Scientist: The target is an HTH merR-type domain-containing protein from Rhodobacterales: MSKHPPITAERFDQTFMATEKLWGLEAIAAACGVSVQTVRRWHRQGLAPITKPDGKRFFAFRSEIINWLKGN

The starting binder is a nanobody: QVQLVESGGGLVQPGGSLRLSCVDSRSLSDVILANWYRQAPGKERELVAALYSGGNTIYADSVKGRFTISRDNAKNTVYLQMRDLKPEDTAVYYCNLPRRILGVPAPWGQGTQVTVSS

This is the structural model for those sequences.
């Protein structure tokens, strides 16, 4: 089991410290309100500001995702 | 059909520098990501650097600290400044500029060859 913080007030405002850099499909999918498979498709198709900088894990900046979602 | 042109590659000795350019005929204002990828023979194309529309950057670990991505909107140009080049940087470098409006994958250019002698 990976070490991660217990559930606290994460639904309220966890964005200020850890959430600007979104590592992994689940973090990105949660930020966008979509399935992990949708995030994979978006990356494959070049439709969203998502990269795989290490060739393994998907990565996005939360601020860039929000801008992308709102600027269309 | 190719809409952008990469240039600035060449033969360079280890430790040398090159600046790659990617020029598009269209404005960069709707580009969501400016990407540089590279592909060595027999290898998959890999991300080297990305510049997000909001100004954030990300780099592959192998180039971090040596490569810098930037853009000049007035010239419709994205740059990759490469310093301290190593033989493992030898590849064809491709620019790729996904845009929010088109709804289709961004086309690839022909690339520019970078060769670092070993």
């Amino acid at each position: 089991m990976s070490k991660h913080p217990p559930i606290t007030a994460e639904r309220f405002d966890q964005t200020f410290m850890a959430t600007e850099k979104l590592w992994g499909l689940e973090a990105i999918a949660a930020a966008c309100g979509v399935s992990v498979q949708t995030v994979r498709r978006w990356h494959r198709q070049g439709l969203a500001p998502i990269t795989k900088p290490d060739g393994k894990r998907f990565f996005a900046f939360r601020s860039e995702i929000i801008n992308w979602l709102k600027g269309n | 059909q190719v809409q952008l042109v990469e240039s600035g590659g060449g033969l360079v000795q280890p430790g040398g520098s090159l600046r790659l350019s990617c020029v598009d005929s269209r404005s960069l204002s709707d580009v969501i990501l400016a990407n540089w990828y590279r592909q060595a023979p027999g290898k998959e194309r890999e991300l080297v650097a990305a510049l997000y529309s909001g100004g954030n950057t990300i780099y592959a670990d192998s180039v971090k600290g040596r490569f810098t991505i930037s853009r000049d909107n007035a010239k419709n140009t994205v740059y990759l400044q490469m310093r301290d080049l190593k033989p493992e940087d030898t590849a064809v470098y491709y620019c790729n500029l996904p845009r929010r409006i088109l709804g289709v994958p961004a086309p690839w250019g022909q690339g520019t060859q970078v060769t670092v002698s070993s």

Where do they meet?

Colleague: Mostly along target loops. Numbering each chain sequentially, rather than by antibody convention, the binder's CDR1 sets I32 against target L47, A48 and W68, and L33 against P49 and T51. CDR2 reaches target P53, F59, F61 and E64, while CDR3 meets G71 and N72. The structures and binding effects here are all computed, not measured.

Scientist: Do G54K and R100N together improve binding?

Colleague: No, predicted binding is worse. G54 in CDR2 makes a backbone hydrogen bond to target E64, while R100 in CDR3 bonds to target G71's backbone and touches N72. The mutant cannot be placed reliably, and neither substitution can be blamed alone.

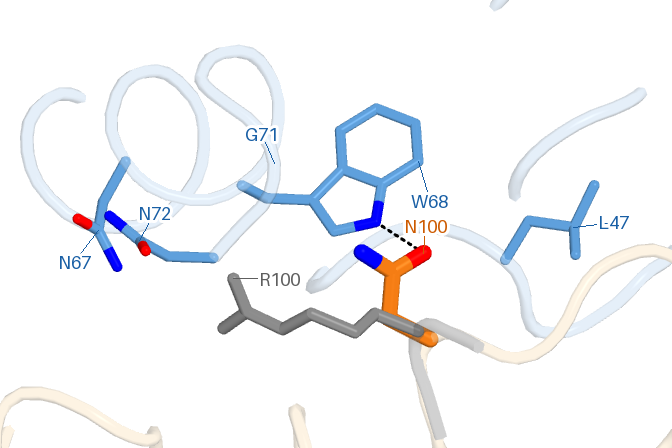
R100N near target W68, G71 and N72, with the old side chain gray, the new one orange and target residues blue. In every panel, a dashed line is a polar contact in that particular model; the text follows the consensus of the predictions, so the two can differ.

Scientist: Does R100Y outperform the incumbent, our best design so far?

Colleague: No, it is predicted to underperform badly, with no dependable pose. A rigid, neutral ring probably cannot replace arginine's flexible reach to target G71 and N72.

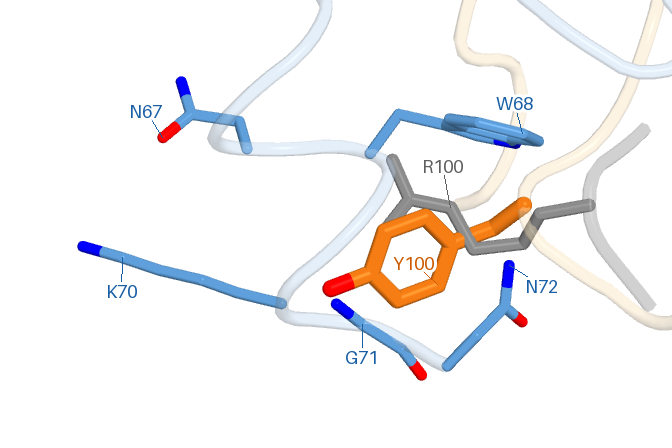
R100Y beside target W68, G71 and N72.

Scientist: Does I32R cost us any binding?

Colleague: Yes, a loss is predicted, and the mutant's placement is uncertain. Isoleucine rests against target L47, A48 and W68, a nonpolar patch that probably disfavors charge.

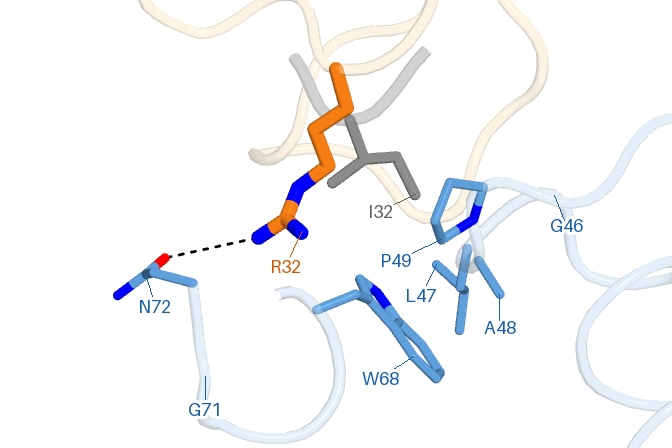
I32R among target L47, A48, P49 and W68.

Scientist: Does A50L make it bind better?

Colleague: No, computed binding falls. This CDR2 alanine only grazes target T51. Leucine may crowd the space, though there is no trustworthy pose to confirm that.

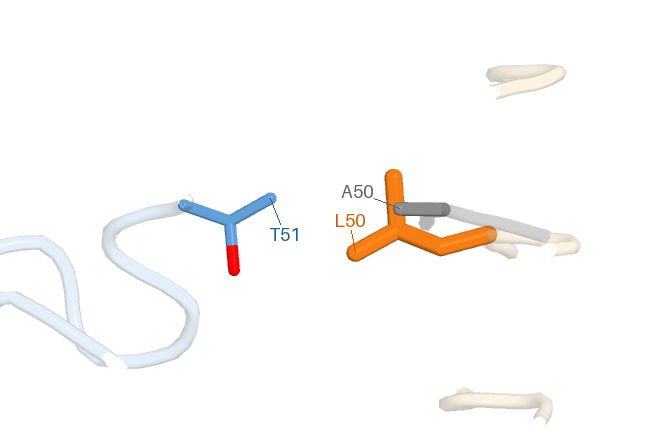
A50L beside target T51.

Scientist: Does N56W beat the incumbent?

Colleague: No, it is predicted to fall far behind, without a reliable pose. N56 in CDR2 lies against target F61 and hydrogen-bonds to E64. Tryptophan may be too bulky to preserve that arrangement.

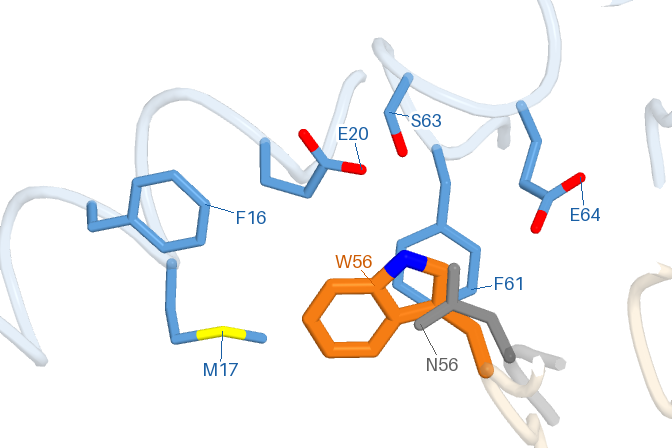
N56W near target F61, S63 and E64.

Scientist: Is there a cost to Y59F?

Colleague: No, predicted binding holds. Either ring at this CDR2 position merely brushes target P53, so the hydroxyl seems dispensable. The incumbent keeps tyrosine.

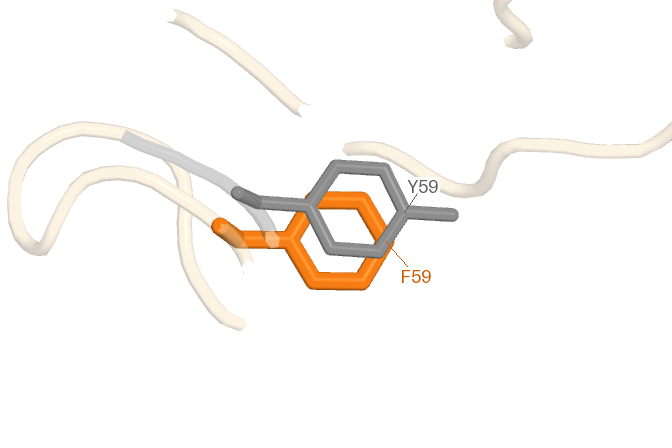
Y59F, with no target residue close enough to draw.

Scientist: Does P105Q improve binding?

Colleague: No, modelled binding stays about the same. The CDR3 proline skims target Q45, whereas glutamine rests against it and hydrogen-bonds to R44's backbone. Those added contacts bring no clear benefit, and proline stays.

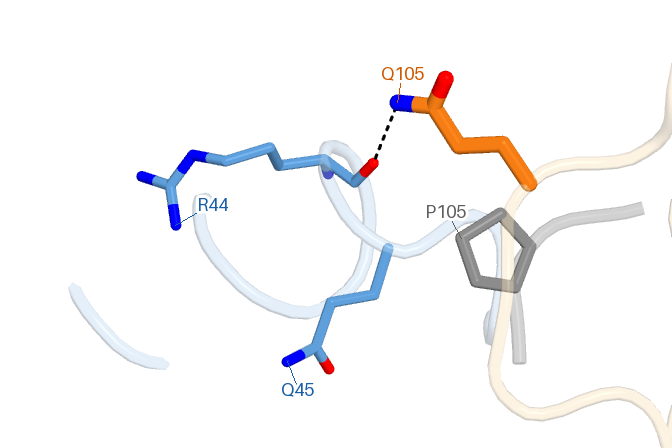
P105Q beside target R44 and Q45.

Scientist: Does I32E outperform the incumbent?

Colleague: No, its predicted binding is far worse, and its pose is unresolved. Both charges now fare poorly here, suggesting that the patch around target L47 and W68 prefers a nonpolar partner.

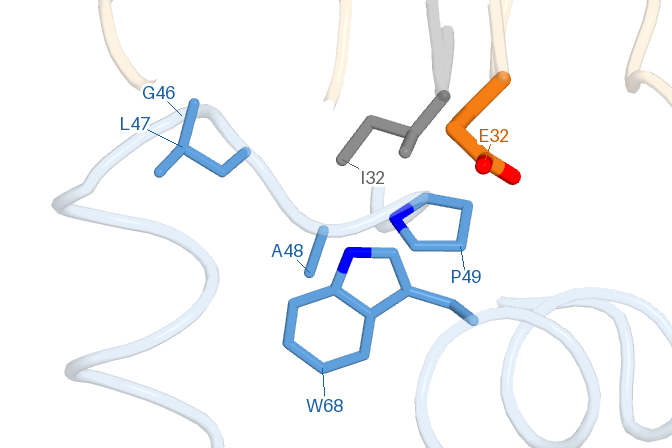
I32E among target L47, A48, P49 and W68.

Scientist: Do we lose anything with Y52R?

Colleague: Yes, a great deal of predicted binding. Y52 in CDR2 lies against target P49, F61 and E64 and hydrogen-bonds to T51. Arginine yields no credible pose, perhaps because this surface needs an aromatic ring.

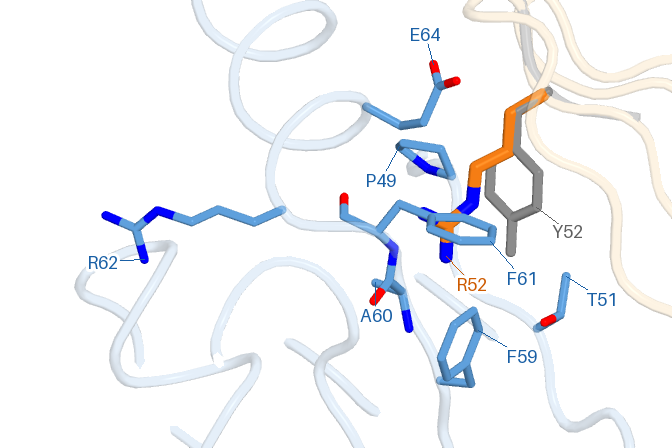
Y52R laid onto the earlier design's pose, near target P49, T51, F61 and E64.

Scientist: Does G54F strengthen binding?

Colleague: No, it is predicted to weaken it. Phenylalanine keeps the backbone bond to target E64 and adds packing against S63, E64 and N67, while binder S53 gains bonds to E64. But the binder's framework L47 loses target P53, and R100 loses N72, which may outweigh the gains.

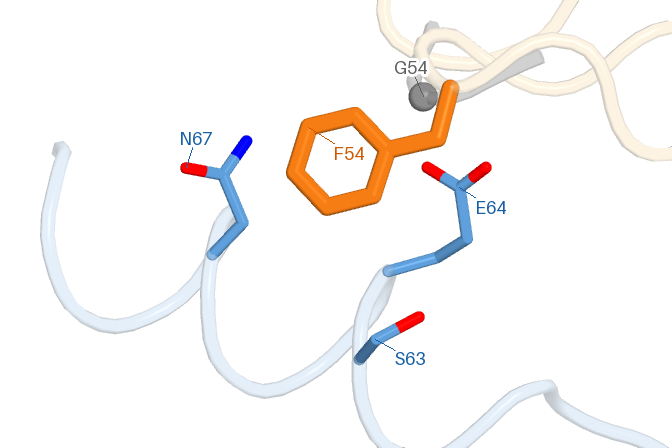
G54F beside target S63, E64 and N67.

Scientist: Does L33M beat the incumbent?

Colleague: Yes, it is predicted to bind better and becomes the incumbent. Like leucine, methionine contacts target P49 and T51. Its flexibility may help other residues settle: binder I32 trades target A48 for P49, and binder I58 gains F61.

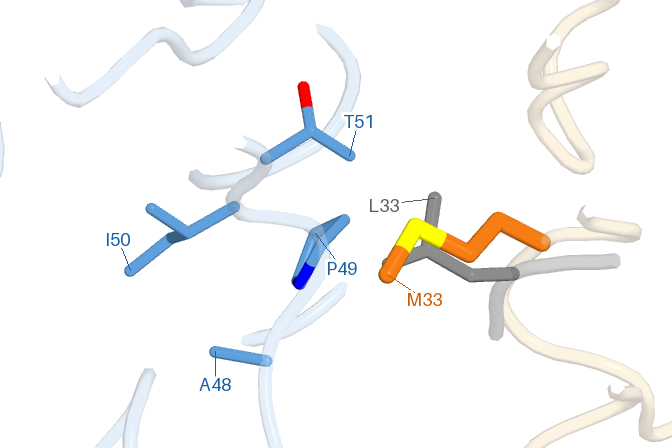
L33M near target P49 and T51.

Scientist: Does S53R cost us anything?

Colleague: No, it gains predicted binding and is carried forward. Serine in CDR2 grazes target E64, and arginine only grazes E64 and N72. The benefit may be indirect, since binder I32 gains contact with target L47, and R100 with W68 and G71.

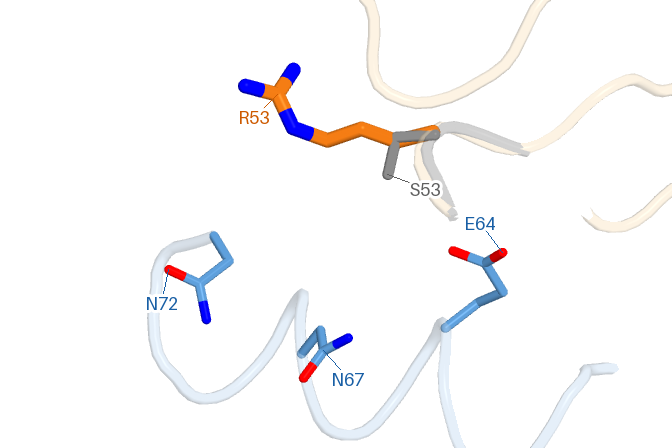
S53R near target E64, N67 and N72.

Scientist: Does M33Y make it bind better?

Colleague: No, computed binding drops sharply. The pose changes, and tyrosine meets target F12 and F16 instead of P49 and T51. Binder I32, N56 and R100 lose packing against target L47, E64 and W68, respectively. The ring probably cannot fit where leucine and methionine do.

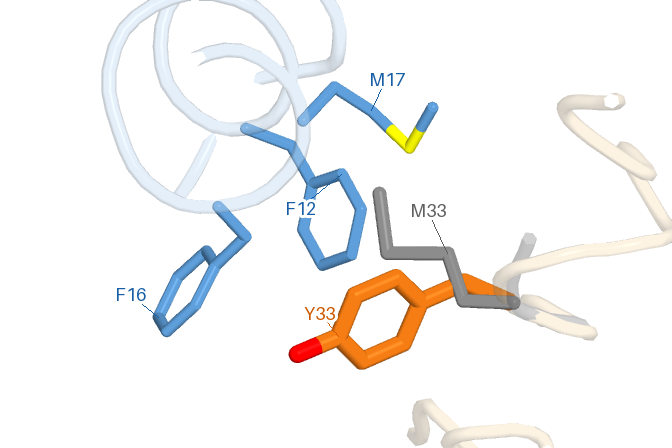
M33Y near target F12, F16 and M17, with the old binder laid onto the new pose.

Scientist: Does R100I outperform the incumbent?

Colleague: No, it is expected to bind worse. R100 now bonds to target W68's backbone and rests against W68 and G71. Isoleucine, short and unable to make side-chain hydrogen bonds, finds no lasting contact, and binder I32 loses target L47.

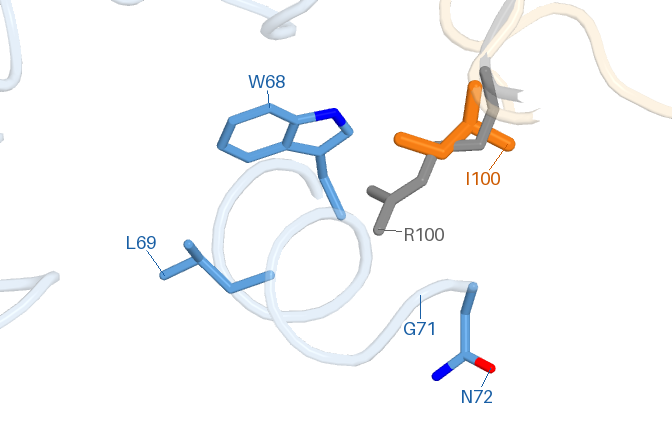
R100I near target W68, G71 and N72.

Scientist: Is there a price for I32V with Y52F?

Colleague: No, predicted binding improves, and both are kept. Valine retains target L47 and P49 while exchanging W68 for A48. Phenylalanine retains target P49, F61 and E64 without the hydrogen bond to T51. Binder R53 also settles against target N72, and G55 gains a backbone bond to E64. Neither substitution can take sole credit.

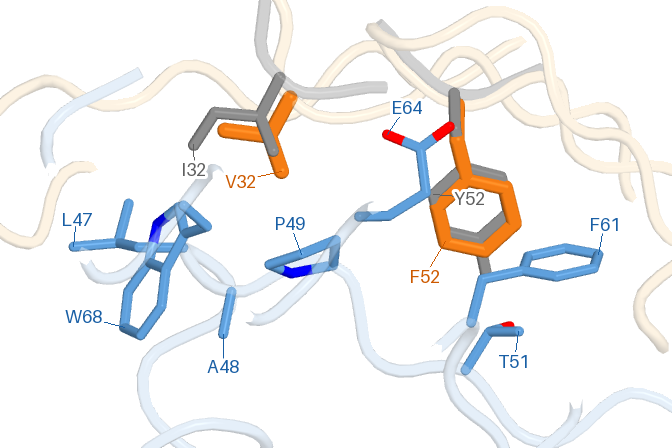
I32V and Y52F with target L47, A48, P49, T51, F61 and E64.

Scientist: Does G103L improve binding?

Colleague: No, predicted binding is much worse. This CDR3 glycine skims target L47, while leucine holds no consistent contact. The binder shifts, and its G55 and N56 lose their backbone bonds to target E64. Glycine may permit a loop shape that leucine cannot adopt.

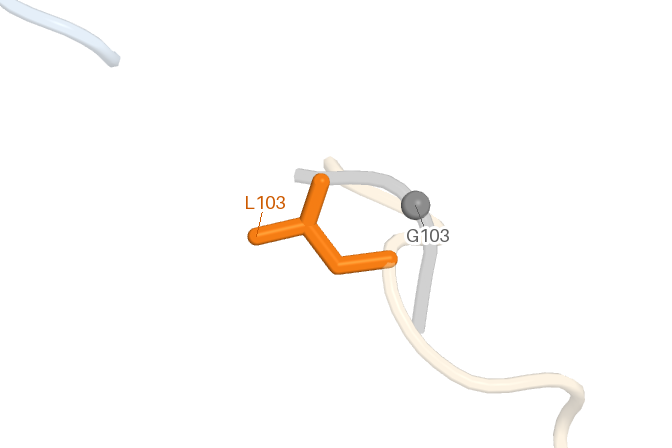
G103L, with the old binder laid onto the new pose and no target residue near enough to draw.

Scientist: Does R99W beat the incumbent?

Colleague: No, it trails far behind in predicted binding. Either CDR3 side chain only brushes target L47, so the local contacts don't explain it. Elsewhere, binder I58 loses target F61, and R100 loses its bond and packing with W68, suggesting an indirect disturbance.

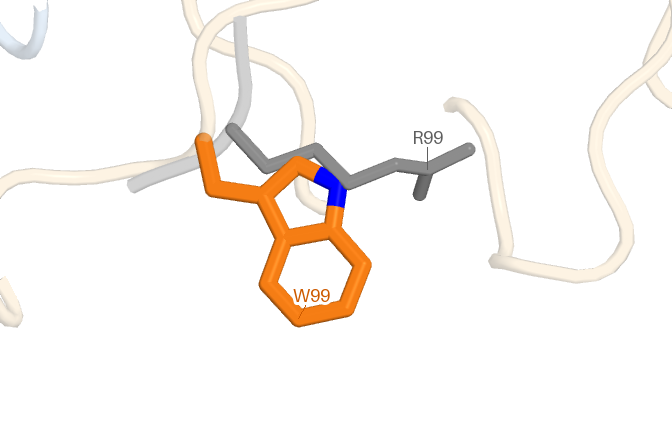
R99W, with no target residue close enough to draw.

Scientist: Do V32L and R100H together cost us binding?

Colleague: Yes, the predicted loss is large. Leucine keeps target A48 and P49 but loses L47. Histidine still touches target W68 but loses the backbone bond and G71. The pose moves, and binder M33 loses target T51. The two substitutions' effects cannot be separated.

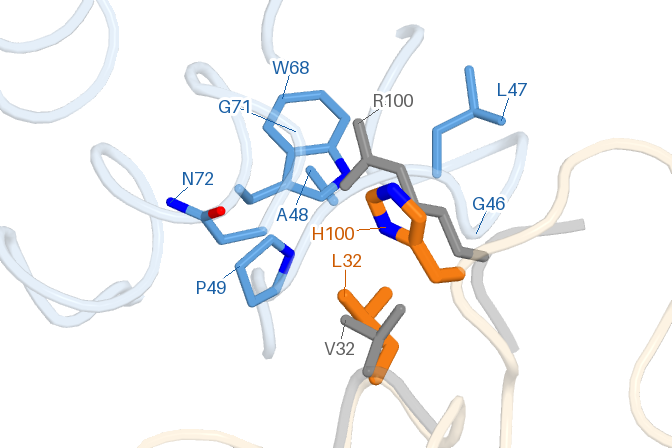
V32L and R100H near target L47, A48, P49, W68 and G71.

Scientist: Which design comes out best overall?

Colleague: The one carrying I32V, L33M, Y52F and S53R, with a confidently modelled interface and far better predicted binding than the start: QVQLVESGGGLVQPGGSLRLSCVDSRSLSDVVMANWYRQAPGKERELVAALFRGGNTIYADSVKGRFTISRDNAKNTVYLQMRDLKPEDTAVYYCNLPRRILGVPAPWGQGTQVTVSS

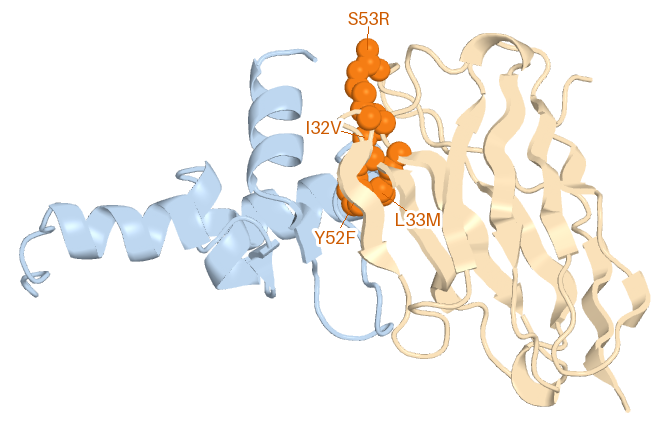
The whole final complex, with the target pale blue, the binder pale orange and side chains that differ from the start as orange spheres.

Scientist: So what does this target want from a binder?

Colleague: The predictions favor nonpolar side chains around target P49: a compact, branched one at binder position 32, flexible methionine at 33 and an aromatic ring at 52, whose hydroxyl appears unnecessary. Binder L47 and I58 extend that surface over target P53, with I58 also reaching W23, F59 and F61, though neither is tested by substitution.

They also favor keeping binder G54, G55 and N56 for hydrogen bonds to target E64, with arginine at 53 near target N72 and at 100 against W68 and G71.

They disfavor charge at binder position 32, tyrosine at 33, arginine at 52, added bulk at 50, 54, 56 and 103, tryptophan at 99, and every replacement tried for R100. Extra contacts alone do not guarantee better predicted binding, and residues that scarcely meet the target can still matter.